# Side-chain requirements for a minibinder against an actinomycete cupin

The target was a mannose-6-phosphate isomerase-like protein of the cupin superfamily, from Actinomycetes. Its binding site comprised a strand near the C-terminus and adjoining strands and loops of the cupin body.

Target sequence: MPEESPTVAADSLPEQPTVLVLADVHELVDDSRIPSGARWTLAEPGRQLDANLIHLPAGQRVETHTEPDLDVVLVVVAGGGSVGTPNGEQTLADGNIVWLPHGSTRNITAGDSGLSYLTVHRRRPGLQISKRPGH

Starting sequence of the 80-residue minibinder: QYEVTLDGKTFNIEETLGSSVKNFDVEAKDGVKYKILEFKDNELKYSQQQPQKQDYTAKISDDKIVITNPGGKKEELKLQ

This is the structural model for those sequences.
């Protein structure tokens, strides 16, 4: 007699997480459809991290801001520019890995060739919605 | 009517026929500022203001919420 494996209904087991190749940064850098801003954003359900591929055309800035909660790793994937802090500026070049600790105040300015970079940080809590009783 | 929590800050929105929630600002517990743009037809539009503007839409149906991020990709959450 053939050995019969048990069948388990899909709704009684967690789905197996899927490993995915999500994007190619070289293709994103070359993609002019979004001339400024996020060209790619990590959006996988259940993720514990957020990541963005950002492009800034020449001379464009991310304005000065303070990030109170998130440590950010920033990787320059094309071009260059500068990161400014109250203590001064540091030059950004292709291939640099930049540490942006929580609580730091900074801006980013794209150089003459523009600047493309990947950021990775812990996911913010995000949106939660609950239905109020009586509706 | 729904209770919304956005990065730890809780507020209410009301489902009303043909009406929209007026623009108002929300500052989350971690200091991130959002603008609540509209609530109409079970669809909440909101926008993270910094470090750069990022617009989101959250569509509520039955027992779930579908969020559309600025790049158009969707994420499904449970309505709690």
């Amino acid at each position: 007699m053939p050995e019969e494996s048990p069948t388990v209904a899909a709704d009684s087991l967690p789905e197996q997480p899927t490993v995915l190749v999500l994007a190619d940064v070289h293709e994103l850098v070359d993609d002019s459809r979004i001339p400024s801003g996020a060209r790619w954003t990590l959006a996988e359900p259940g993720r514990q991290l957020d990541a963005n591929l950002i492009h800034l055309p020449a001379g464009q800035r991310v304005e000065t801001h303070t990030e109170p909660d998130l440590d950010v790793v920033l990787v320059v994937v094309a071009g260059g520019g500068s990161v400014g802090t109250p203590n001064g500026e540091q030059t950004l070049a292709d291939g640099n890995i930049v540490w942006l600790p929580h609580g730091s105040t900074r801006n980013i300015t794209a150089g003459d060739s523009g600047l493309s970079y990947l950021t990775v940080h812990r996911r913010r809590p995000g949106l939660q919605i609950s239905k109020r009783p009586g509706h | 009517q729904y209770e919304v929590t956005l990065d730890g800050k809780t507020f209410n929105i009301e489902e009303t026929l043909g009406s929209s929630v007026k623009n108002f600002d929300v500052e989350a517990k971690d200091g991130v500022k959002y603008k609540i743009l509209e609530f109409k037809d079970n669809e909440l539009k909101y926008s993270q203001q910094q470090p750069q503007k990022q617009d989101y839409t959250a569509k509520i149906s039955d027992d779930k919420i579908v969020i559309t991020n600025p790049g158009g990709k969707k994420e499904e959450l449970k309505l709690q």

All structures and binding outcomes described here were computed, not measured.

In the starting model, the binder's first strand paired with the target's C-terminal strand through backbone hydrogen bonds, and hydrophobic binder side chains gathered around target L127 and I129. Each design was compared with the parent sequence, meaning the best one up to that point. Below, target residues are labelled as such, and all others belong to the binder.

## The paired strand and its charged flank

The first design combined L6->W in strand 1 with Y34->E in strand 4, and it underperformed in silico. L6 had rested against target L127, while Y34 only grazed target R124. No reliable complex was obtained for the variant. The bulky indole may have crowded the paired strands, although its effect could not be separated from that of the new charge.

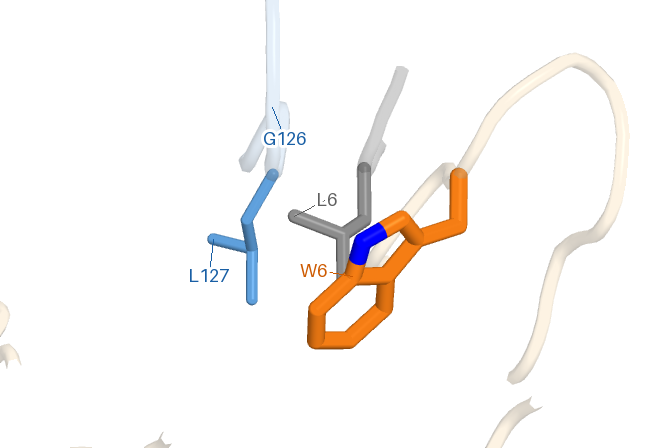
L6->W beside target G126 and L127, with the old side chain gray, the new one orange and target residues blue. Only one of the repeated predictions is pictured each time, with dashes for its possible hydrogen bonds; the text counts only contacts that most of the models share.

Together, N12->G in strand 2 and K78->R in strand 8 were predicted to diminish binding. N12 had lain against target R132 and hydrogen-bonded to it, whereas K78 hardly reached target I129. The variant could not be placed with confidence. Glycine removes the amide and tends to destabilize strands, making it a plausible but unproven cause.

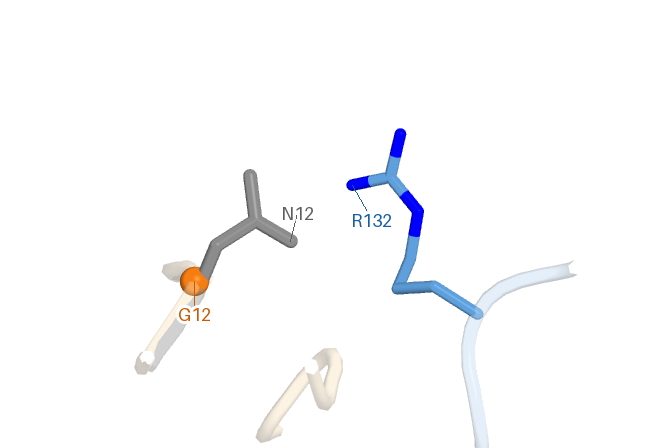
N12->G near target R132, with the variant superposed on the parent pose.

For E75->K in strand 8, the predicted effect was negative. The glutamate had touched target P45 and formed salt bridges with target R47 and R123. With lysine, no dependable binding mode emerged, probably because a positive side chain would be repelled by those arginines.

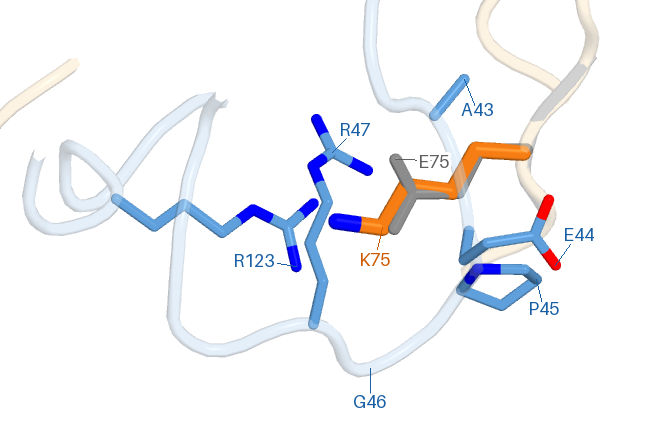
E75->K overlaid on the parent pose, near target P45, R47 and R123.

A design carrying Y34->Q and the strand 7 mutation N69->D was expected to be a weaker binder. The original residues had only brushed target R124 and A43, respectively, and the variant's placement was uncertain. Such marginal contacts did not explain the loss.

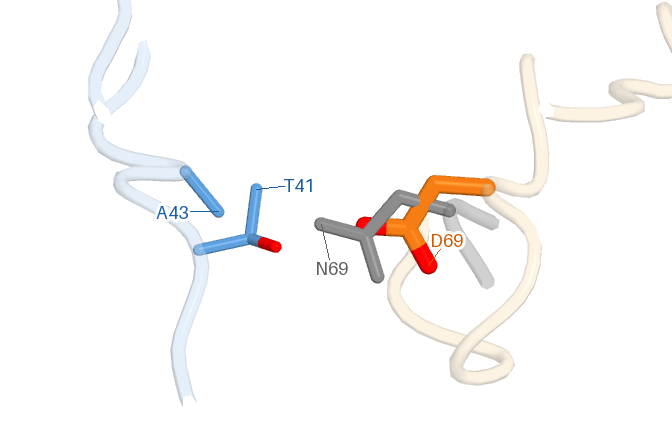
N69->D alongside target T41 and A43.

Y2->D, in strand 1, left predicted binding essentially unchanged. Tyrosine had contacted target I129 and K131; aspartate gave up the former but formed a salt bridge with the latter. Elsewhere, Q52 reached target I54 and N69 met target A43, while Q1 left target H135. These gains and losses may have cancelled, and the mutation was not retained.

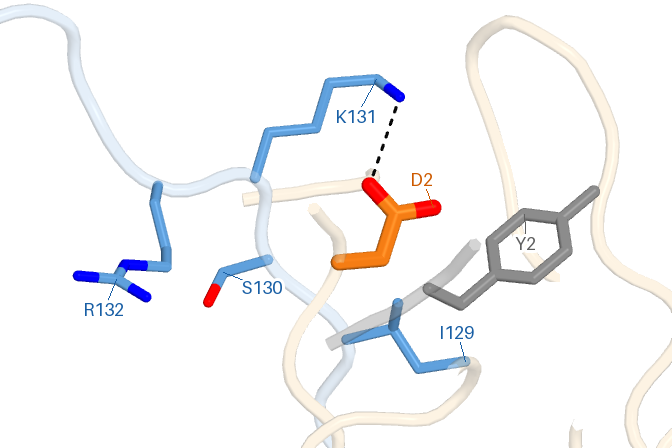
Y2->D beside the target segment from I129 to R132.

With Q48->R in strand 5 and Q80->F at the C-terminus, the modelled interface deteriorated. Q48 had been at the fringe of target R124, and Q80 had touched target S130 and shared a backbone hydrogen bond with target I129. Repulsion between arginines or a disturbed terminal pairing could have contributed, but there was no trustworthy structure to distinguish them.

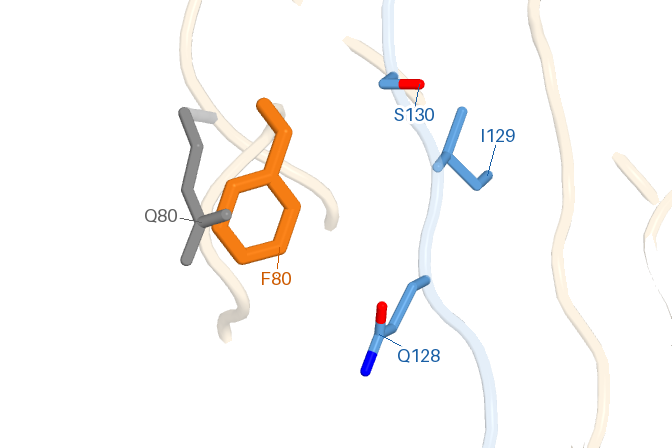
Q80->F with target Q128, I129 and S130.

The combination of S20->K and E75->Q underperformed the parent sequence in silico. S20 lay in a loop with no persistent target contact, and the variant lacked a credible pose. Glutamine resembles glutamate in size but cannot form its salt bridges to target R47 and R123. As with E75->K, this suggested a need for negative charge, although S20->K may have contributed.

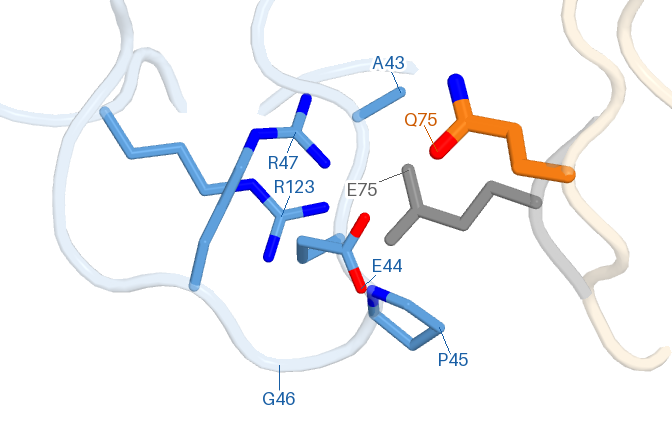
E75->Q among target residues including P45, R47 and R123.

## The loop contacts and the hydrophobic centre

The loop mutation G71->V was predicted to boost binding greatly. Glycine had made no lasting contact, whereas valine settled against target A38, R39 and W40, and nearby N69 gained a hydrogen bond to target T41. The compact nonpolar side chain apparently extended the interface onto an underused strand of the cupin body. This design replaced the start as the parent sequence.

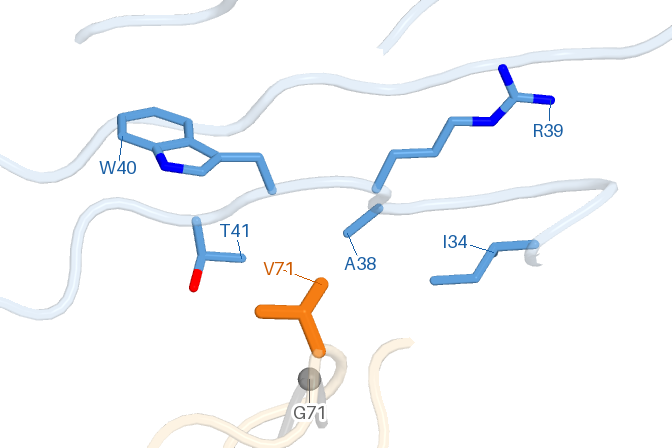
G71->V with target I34 and the target segment from A38 to T41.

Introducing L6->I with A58->V, in strand 6, had a negative predicted effect. I6 still contacted target L127, and V58 met that residue more fully than alanine had. However, D7 lost its hydrogen bonds to the backbone of target G126, and K33 approached the like-charged target R124. The two β-branched side chains may have displaced the end of the strand pairing.

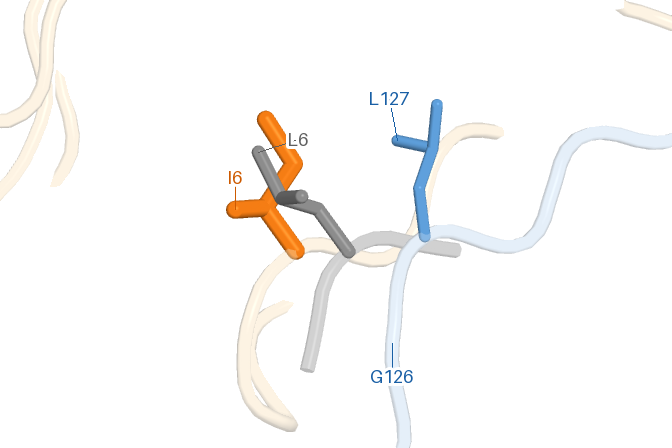
L6->I next to target G126 and L127.

The modelled interface deteriorated sharply with V4->R in strand 1 and I65->T in strand 7. Both original side chains had pressed against target I129; arginine found no stable partner, and threonine scarcely reached it. The binder shifted, so that D25 replaced E3 in pairing with the backbone of target S130, and N23 paired with target R132. The polar replacements probably disrupted the hydrophobic seat for target I129.

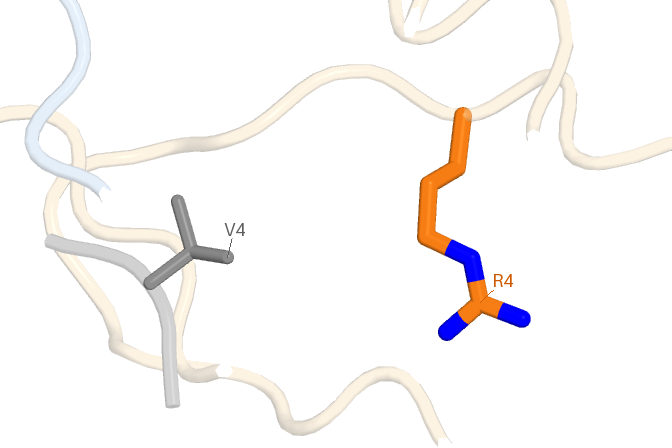
V4->R with the parent binder superposed on the new pose, and no target residue near enough to draw.

The charge swap K73->E and E75->K, both in strand 8, was expected to give a much weaker binder. In the parent sequence, K73 lay against target A43 and E75 bridged target R47 and R123. The variant yielded no convincing complex. Because net charge was preserved, the location of each charge appeared to matter more than the total.

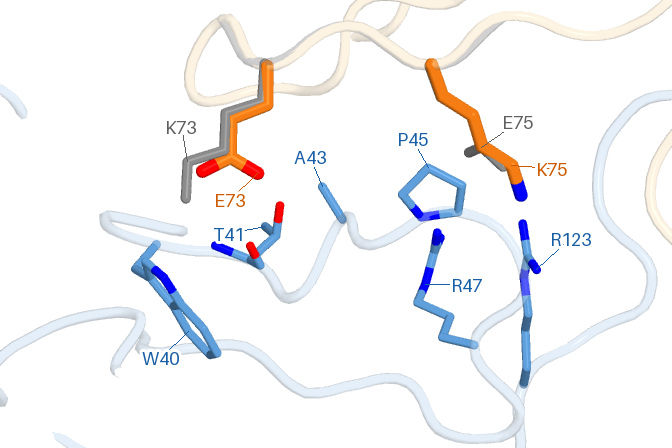
K73->E and E75->K overlaid on the parent pose, near target A43, R47 and R123.

A design joining the loop mutation D30->S to I65->V outperformed the parent sequence in silico. D30 had formed a salt bridge with target R124 but also sat close to the acidic target D69. Serine touched both only lightly, V65 preserved the contact with target I129, and V32 lost its packing against target R124. Relief of repulsion may have outweighed these losses, though neither mutation was tested alone. Both were carried forward alongside V71.

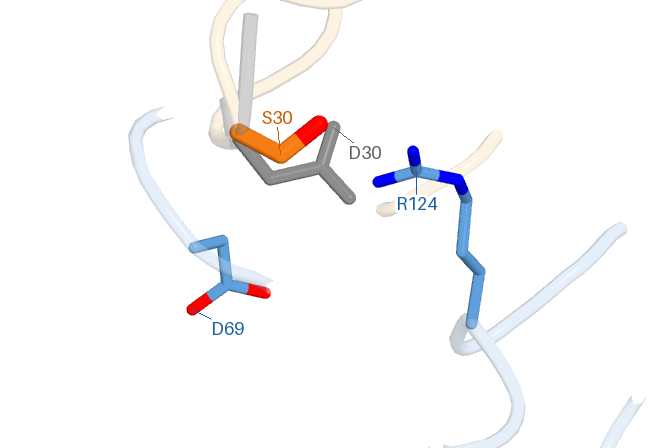
D30->S near target D69 and R124.

L6->E was predicted to diminish binding severely. Leucine had provided a nonpolar partner for target L127, and with glutamate the binder had no well-defined position. The likely cost was burying a carboxylate in a hydrophobic cluster.

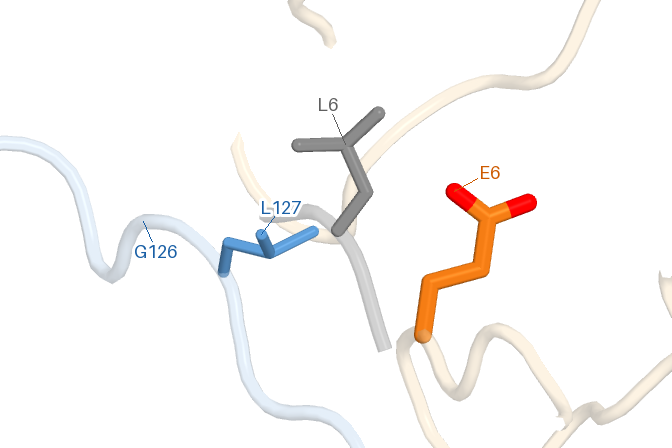
L6->E superposed on the parent pose, beside target G126 and L127.

## The rim and the packing around the target strand

For the loop mutations Q52->E and L79->Y, the predicted effect was negative. E52 kept the contact with target I54, reached target V62 and hydrogen-bonded to target Y117. Y79 remained on target I129 but exchanged target S130 for K131, while V4 lost contact with target I129. The larger ring may have disturbed central packing, at a cost that the peripheral gains did not repay.

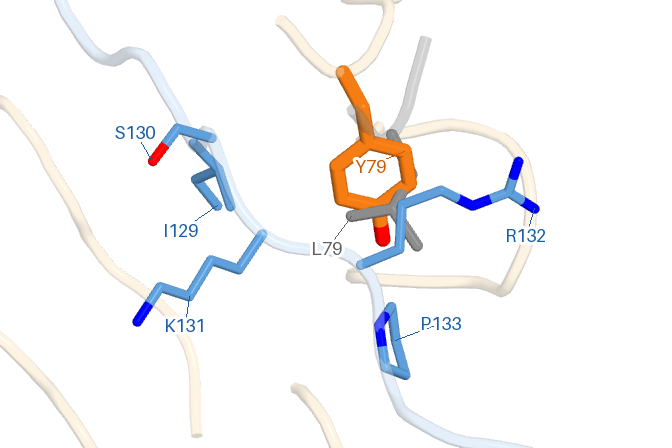
L79->Y along the target segment from I129 to P133.

The modelled interface improved with Q54->M in strand 6 and I67->L in strand 7. Glutamine had only skimmed target A38, T41 and N52, whereas methionine made a nonpolar contact with target A38. L67 sat more loosely against target L127 than isoleucine had, but L77 now engaged that residue. Either the new contact or the repacking could have helped, and both mutations entered the parent sequence.

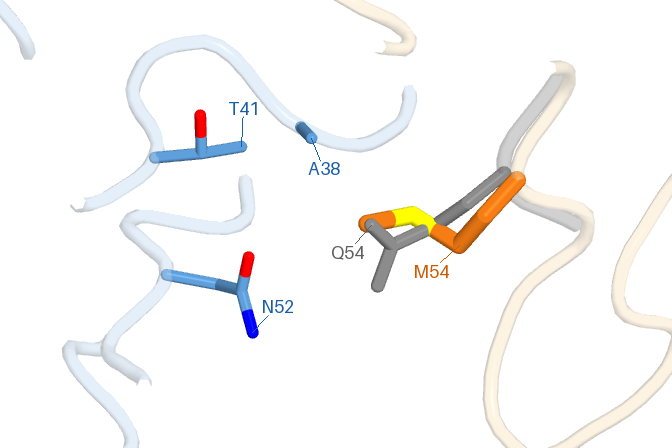
Q54->M with target A38, T41 and N52.

L67->F underperformed in silico. Phenylalanine contacted target L127 more closely than leucine had, and S30 gained a hydrogen bond to target R124. However, L77 lost target L127, K73 lost its hydrogen bond to the backbone of target T41, and E75 lost its salt bridge to target R123. The ring appeared to gain its contact at the expense of neighbouring strand 8.

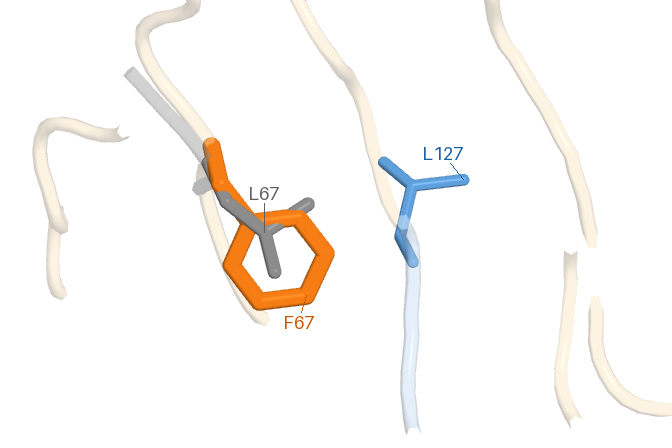
L67->F beside target L127.

Q1->M, at the N-terminus, was predicted to be about neutral. Methionine preserved the backbone hydrogen bond to target R132, which requires no particular side chain. It added a contact with target H135, while L6 lost its packing against target L127. The parent sequence was kept.

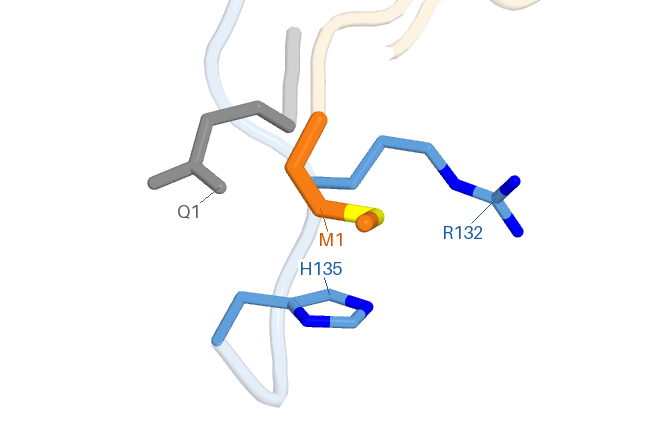
Q1->M near target R132 and H135.

## The interface as a whole

The best design carried D30->S, Q54->M, I65->V, I67->L and G71->V. Its interface was modelled with confidence, and it was expected to be a far stronger binder than the start.

Its sequence was: QYEVTLDGKTFNIEETLGSSVKNFDVEAKSGVKYKILEFKDNELKYSQQQPQKMDYTAKISDDKVVLTNPVGKKEELKLQ

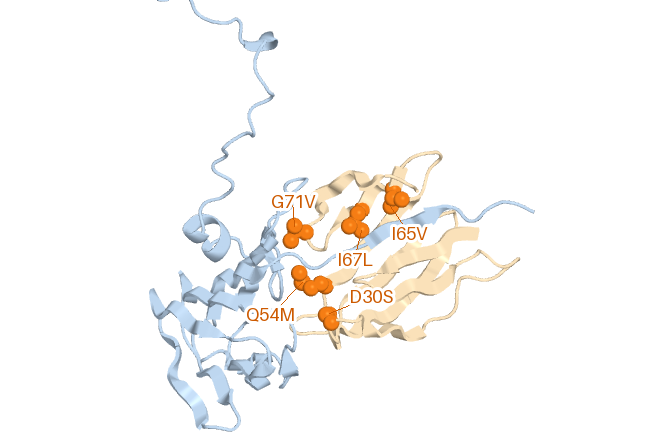
The final complex, with the target pale blue, the binder pale orange and side chains differing from the start as orange spheres.

The predictions favored a binder whose first strand and following D7 paired with the target backbone from G126 to R132, backed by nonpolar side chains. V4, I60, V65 and L79 surrounded target I129, while L6, Y46 and L77 met target L127. On the cupin body, they favored a compact hydrophobic residue at position 71, against target A38 to T41, and an acidic residue at position 75, facing target R47 and R123. Evidence from paired mutations also supported a small neutral residue at position 30, methionine at 54 and retention of the hydrogen-bonding N12.

Positions 1 and 2 tolerated the mutations tried. The predictions argued against charges in the hydrophobic centre, loss of the acid at position 75, and a bulky aromatic ring at position 67 or, less certainly, at 6 and 79.